Scientist: The target is a bacterial acylphosphatase: MNARSIIVTGRVQGVGFRWFVLRRAKSLGLTGWVRNLPDGSVEVWAEGKEDILESLESLLKDGPSGSMVREVQSRKTQGTGRYHDFDITY

The starting minibinder is: MELTKEEVLAKLDFLFDYAFESRNDKDAVRVILEIIEELYRRYFAKGDDGFSADEIKEFKRGERRLERLLE

Predicted complex (target, then binder):
Amino acid sequence: MNARSIIVTGRVQGVGFRWFVLRRAKSLGLTGWVRNLPDGSVEVWAEGKEDILESLESLLKDGPSGSMVREVQSRKTQGTGRYHDFDITY
Amino acid sequence: MELTKEEVLAKLDFLFDYAFESRNDKDAVRVILEIIEELYRRYFAKGDDGFSADEIKEFKRGERRLERLLE
């Protein structure tokens, strides 16, 4: 099982970004979570098939209306298999 | 004009985070939670234009988190 640890920078907090990620990840059948970081970025942990994870990462570059994505930084890692849904965390 | 679904979600994204950041001021948390709950009543539970079950579940998780700050 594959996973991605993703950091999204830009104007991405308080603009509905976490809900955008939630909708896209669930639609793709991915599990994991999304949260805001204190530095103003958004962190995503997603588990699933590699090609599906690549699709999510590509979608994050667009973001919701009102956001401005500067950079999507991604790290490939091993999935845990412990997530059964995709949630917003804090 | 009526807010779009995306605009409502953006407002909720901001308000949930702002309420949590205000956690040392329970009066502020209470006021912000009331605003959040009004948005829910106006936009979430409406027929064909309503929010999905997943979105409602996530809203209720956020609501419960803030309610615990007031306990």

All structures and effects discussed here come from a prediction model rather than measurement, and real binding may differ.

The first candidate is K5L, in the binder's first helix. What happens?

Colleague: Lys5 sits near the target's Arg23, another positive charge. The mutation is expected to help, and it is carried forward. Leu5 only grazes Arg23, so the benefit probably comes from removing repulsion. The binder's Glu6 also comes to rest against the target's Pro64.

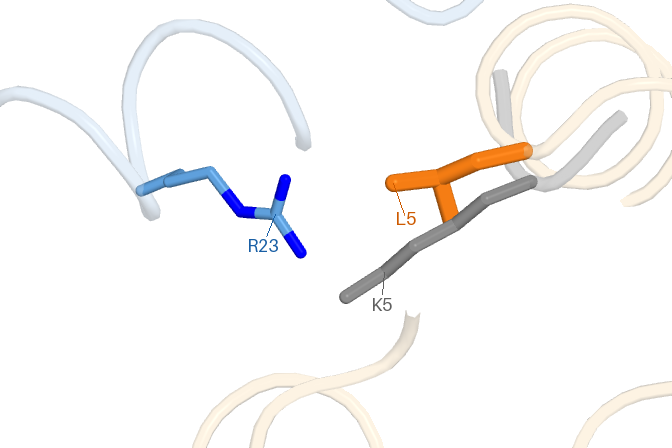
K5L is shown beside target Arg23, with the old side chain gray, the new one orange and the target blue. Dashes in these pictures mark polar contacts in a single prediction; only those that persist from model to model count as bonds in the text.

Scientist: What about E55Q, in the third helix?

Colleague: Glu55 lies against the target's Trp19 and forms a salt bridge with its Arg23. Glutamine brings a large predicted loss against the best design so far. The model cannot place this binder reliably. Since glutamine keeps the shape of glutamate, the missing charge is the likely cause.

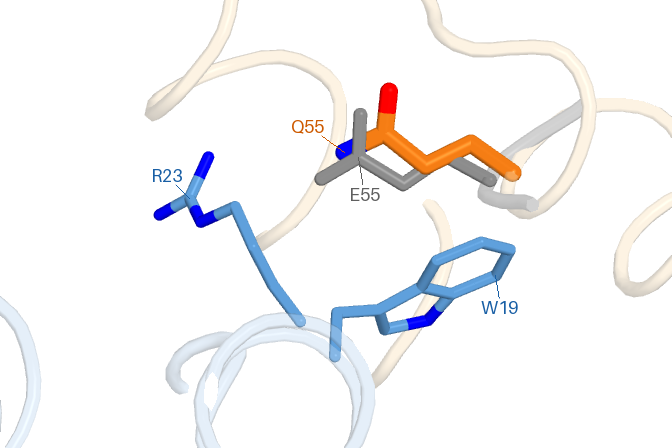
E55Q is shown with target Trp19 and Arg23.

Scientist: And E55W together with E58D?

Colleague: Glu55 has those same partners, while Glu58 touches the target's Trp19 and Leu22, near its negatively charged Asp87. The calculation strongly disfavors the pair, and no dependable complex emerges. Losing the salt bridge could be enough, but the added bulk and the shorter side chain at 58 may contribute.

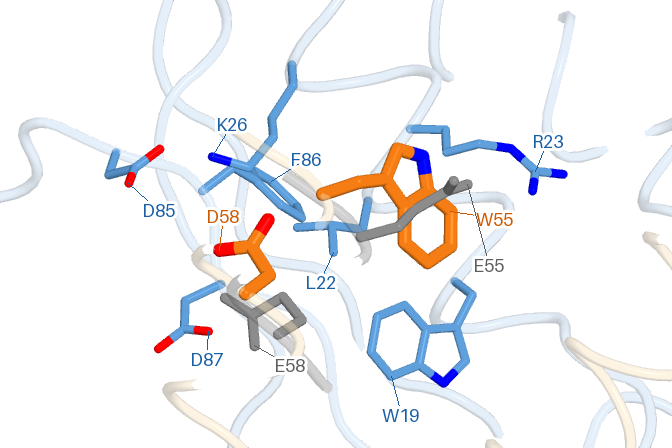
E55W and E58D appear among target residues including Trp19, Leu22, Arg23 and Asp87.

Scientist: How do E6I and A10T fare together in the first helix?

Colleague: Glu6 touches the target's Pro64 and hydrogen bonds to its Ser65 backbone, while Ala10 sits against target Val15. Predicted affinity is much lower, and the binder's position becomes uncertain. Branched threonine may crowd a spot that suits alanine, though either mutation could be responsible.

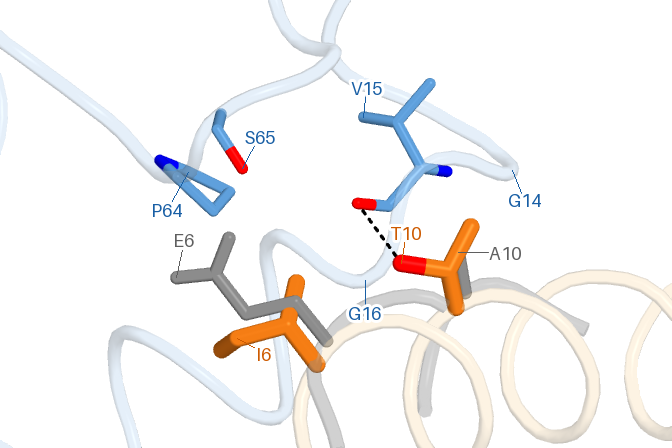
E6I and A10T are drawn with target residues including Val15, Pro64 and Ser65.

Scientist: What does E55N do?

Colleague: It replaces the glutamate that meets the target's Trp19 and Arg23. This is expected to hurt badly, leaving no clear binding arrangement. Asparagine is neutral and shorter, which again suggests that Arg23 needs a negative partner within reach.

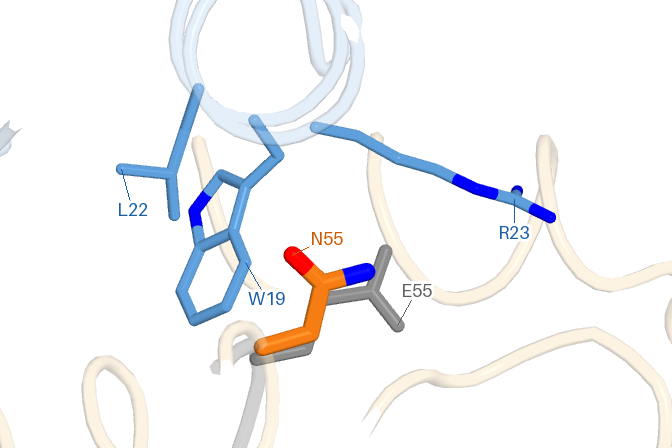
E55N is shown with target Trp19, Leu22 and Arg23.

Scientist: And R65W, farther along the third helix?

Colleague: Arg65 leans on the target's Tyr90. The mutation is a predicted loss, so arginine stays. Tryptophan can in principle stack with tyrosine, but there is no trustworthy structure here to explain why it does worse.

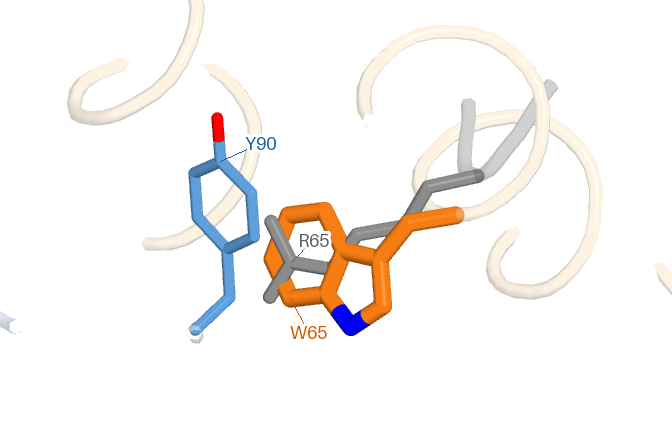
R65W appears beside target Tyr90.

Scientist: What happens with E6P?

Colleague: Glu6 contacts the target's Pro64 and the backbone of its Ser65. Predicted affinity is essentially unchanged, and the best design so far keeps glutamate. Proline makes no lasting target contact, so the Glu6 interactions look dispensable. That casts some suspicion on A10T in the earlier pair, although isoleucine may behave differently from proline.

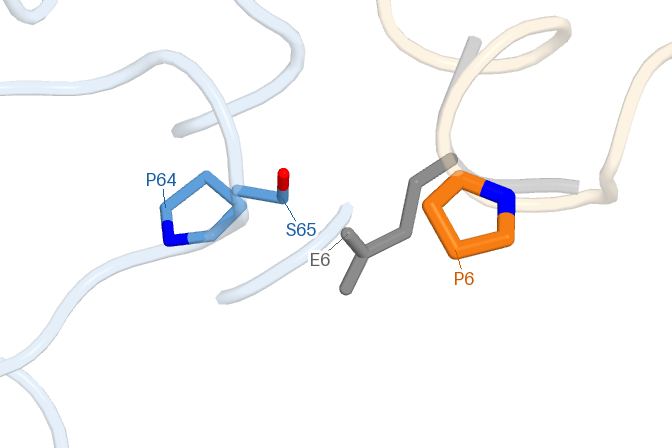
E6P is drawn with target Pro64 and Ser65.

Scientist: How about L9F?

Colleague: Leu9, in the first helix, rests on the target's Trp19. Phenylalanine is favored by the calculation and is kept. It meets the same tryptophan, and the binder's Asp13 gains a hydrogen bond to the backbone of target Phe17. The broader aromatic surface may cover Trp19 better and help seat the helix.

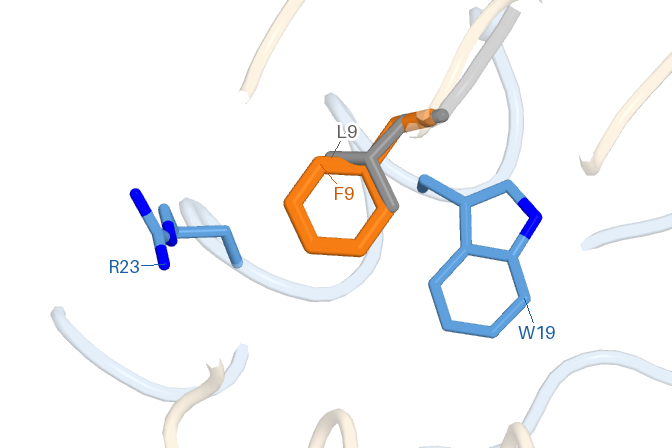
L9F is shown with target Trp19 and Arg23.

Scientist: What comes of combining D13Y and D54E?

Colleague: Asp13 hydrogen bonds to the target's backbone from Gly14 through Phe17, touches its Trp19 and forms a salt bridge with its Arg18. Asp54 pairs with target Lys26, near target Asp85. The combination gives a large predicted loss, with no reliable placement. Tyrosine probably cannot replace a small carboxylate nestled against backbone NH groups, though the effect of D54E is not separated out.

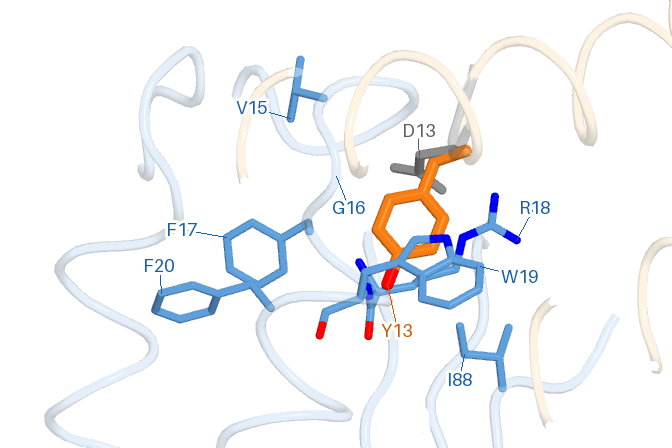
D13Y is shown with the variant laid onto the earlier design's pose, near target residues including Val15, Gly16, Phe17 and Arg18.

Scientist: And E58F?

Colleague: Glu58 now touches the target's Trp19, Leu22, Asp87 and Ile88, and hydrogen bonds to the Ile88 backbone. Phenylalanine is expected to hurt severely, and the model finds no convincing complex. Any relief from the like charge on Asp87 seems outweighed, perhaps by the ring's bulk or the missing hydrogen bond.

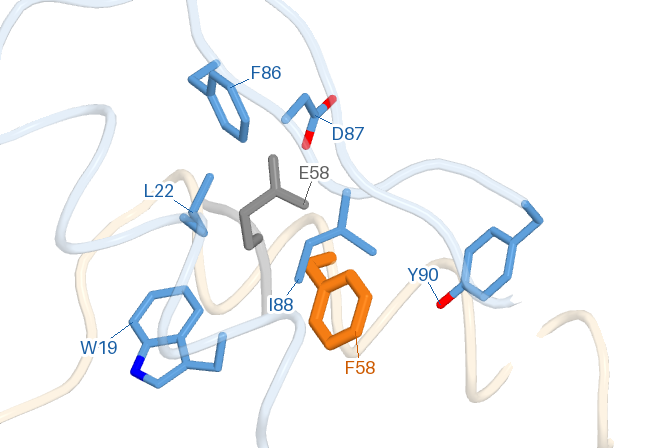
E58F appears among target residues including Trp19, Leu22, Asp87 and Ile88.

Scientist: What about D13E with F14I?

Colleague: Asp13 holds the target's Gly14 to Phe17 backbone and its Arg18, while the binder's Phe14 lies against target Gly14. Predicted affinity is far lower, and the arrangement is unresolved. Glutamate preserves the charge, so its extra length may spoil the fit, but isoleucine could also be responsible.

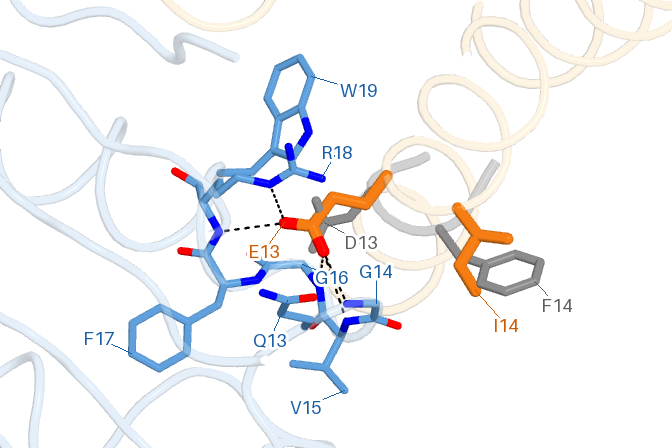
D13E and F14I are drawn with the target stretch from Gln13 to Trp19.

Scientist: How does D17Q fare, a helical turn beyond Asp13?

Colleague: The binder's Asp17 has a salt bridge to target Arg18 and a hydrogen bond to target Asn36. The result is a predicted gain, and this becomes the best design so far. Gln17 hydrogen bonds to both and lies against target Asn36 and Tyr90. The binder's Phe16 and Phe20 also reach Tyr90, and its Asp13 adds a backbone hydrogen bond with Arg18.

Meanwhile, target Gly14 loses its hydrogen bond with Asp13 and its contact with binder Phe14, and binder Asp54 is no longer close to target Asp85. The wider packing around Tyr90 plausibly repays the lost salt bridge.

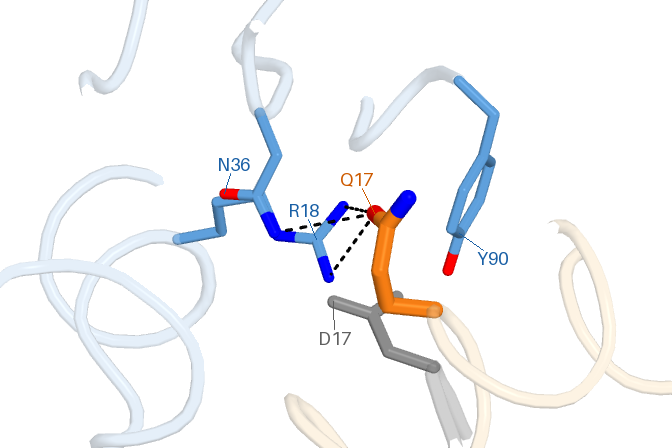
D17Q is shown with target Arg18, Asn36 and Tyr90.

Scientist: What does Q17L do at that same position?

Colleague: Gln17 bonds to the target's Arg18 and Asn36 and touches its Tyr90. Leucine is heavily disfavored by the calculation, so glutamine stays. Leu17 instead meets target Gln13, and binder Phe16 loses contact with target Trp19 and Tyr90. The earlier Gly14 contacts return, as does the like-charge pairing at binder Asp54, while Asp13 loses its backbone bond with Arg18. This position apparently needs a hydrogen-bonding tip.

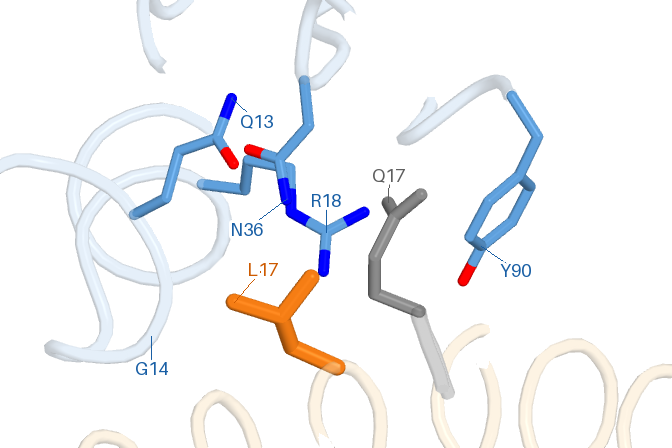
Q17L appears with target Gln13, Gly14, Arg18, Asn36 and Tyr90.

Scientist: And E58H?

Colleague: Glu58 sits against the target's Trp19, Leu22 and Ile88, bonding to the Ile88 backbone. Histidine lowers predicted affinity sharply, with no secure placement. As with phenylalanine, a ring may be a poor substitute for glutamate's flexible stem and carboxylate.

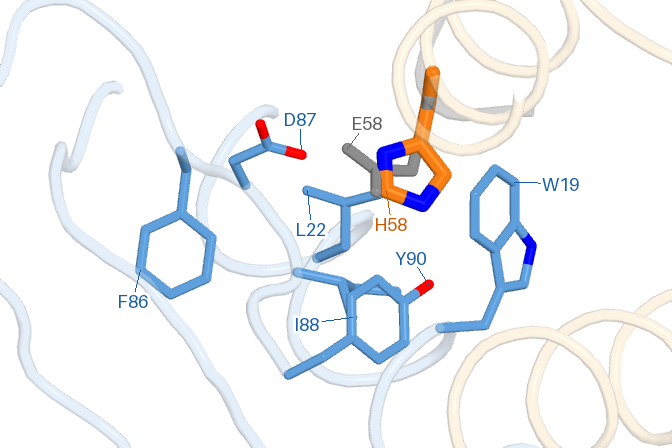
E58H is drawn among target residues including Trp19, Leu22, Asp87 and Ile88.

Scientist: What about F16M?

Colleague: The binder's Phe16 touches both Trp19 and Tyr90 on the target. Methionine produces a large predicted loss, and its contacts cannot be assigned with confidence. Both residues are hydrophobic, so the flat, rigid ring probably matters.

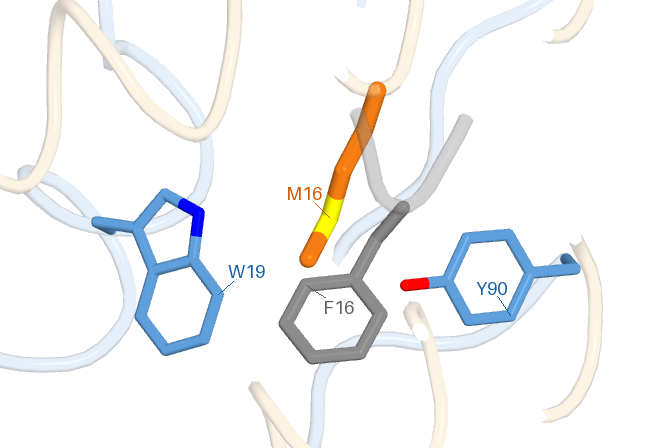
F16M is shown with target Trp19 and Tyr90.

Scientist: How do I36L and S52T fare together?

Colleague: Ile36 is in the binder's second helix and Ser52 in a loop, and neither has a persistent target contact. The pair is expected to help, and both are kept. Leu36 still has no regular target partner, Thr52 just brushes target Arg23, and binder Arg65 loses a hydrogen bond to the backbone of target Ile88. These contacts do not explain the gain, and neither mutation can be credited alone.

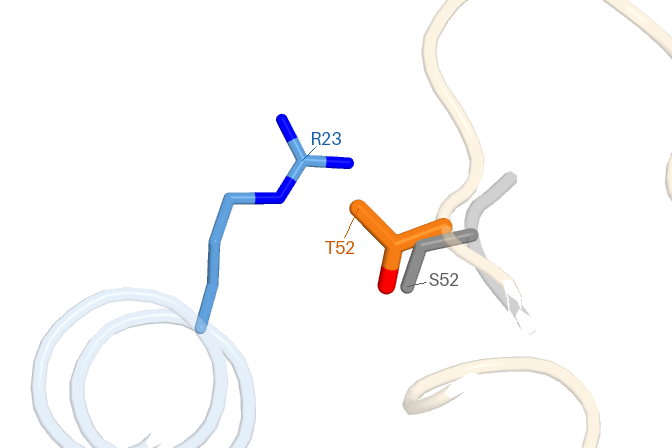
S52T appears beside target Arg23.

Scientist: Which design is best overall?

Colleague: The one carrying K5L, L9F, D17Q, I36L and S52T, which the calculation favors by a wide margin over the start. Its sequence is: MELTLEEVFAKLDFLFQYAFESRNDKDAVRVILEILEELYRRYFAKGDDGFTADEIKEFKRGERRLERLLE

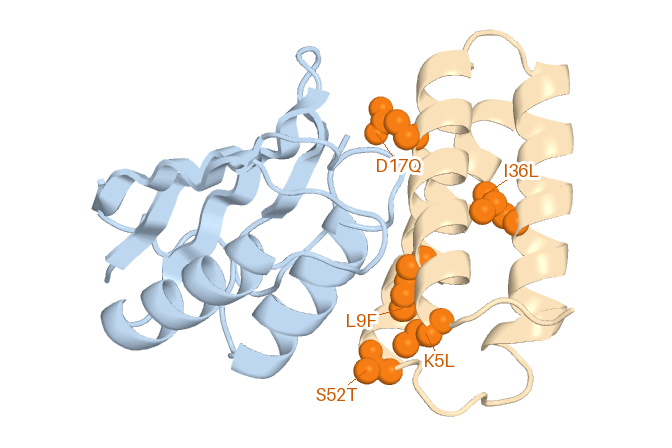
The whole final complex shows the target in pale blue and the binder in pale orange, with side chains that differ from the start as orange spheres.

Scientist: So what does this target want from a binder?

Colleague: The predictions favor an interface built from the first and third helices. On the first, they favor aromatic rings at 9 and 16 against target Trp19, with Phe16 and Phe20 meeting target Tyr90. Glutamine at 17 suits the target's Arg18 and Asn36. A short acid at 13 fits the target's Gly14 to Phe17 backbone, with a small alanine nearby at 10, although both positions change only in paired mutations.

On the third helix, the predictions favor glutamate at 55 to pair with target Arg23, glutamate at 58 against target Trp19, Leu22 and Ile88, and arginine over tryptophan at 65. They disfavor a positive charge at 5 near Arg23, neutral residues at 55, rings at 58, leucine at 17 and a flexible chain in place of the ring at 16.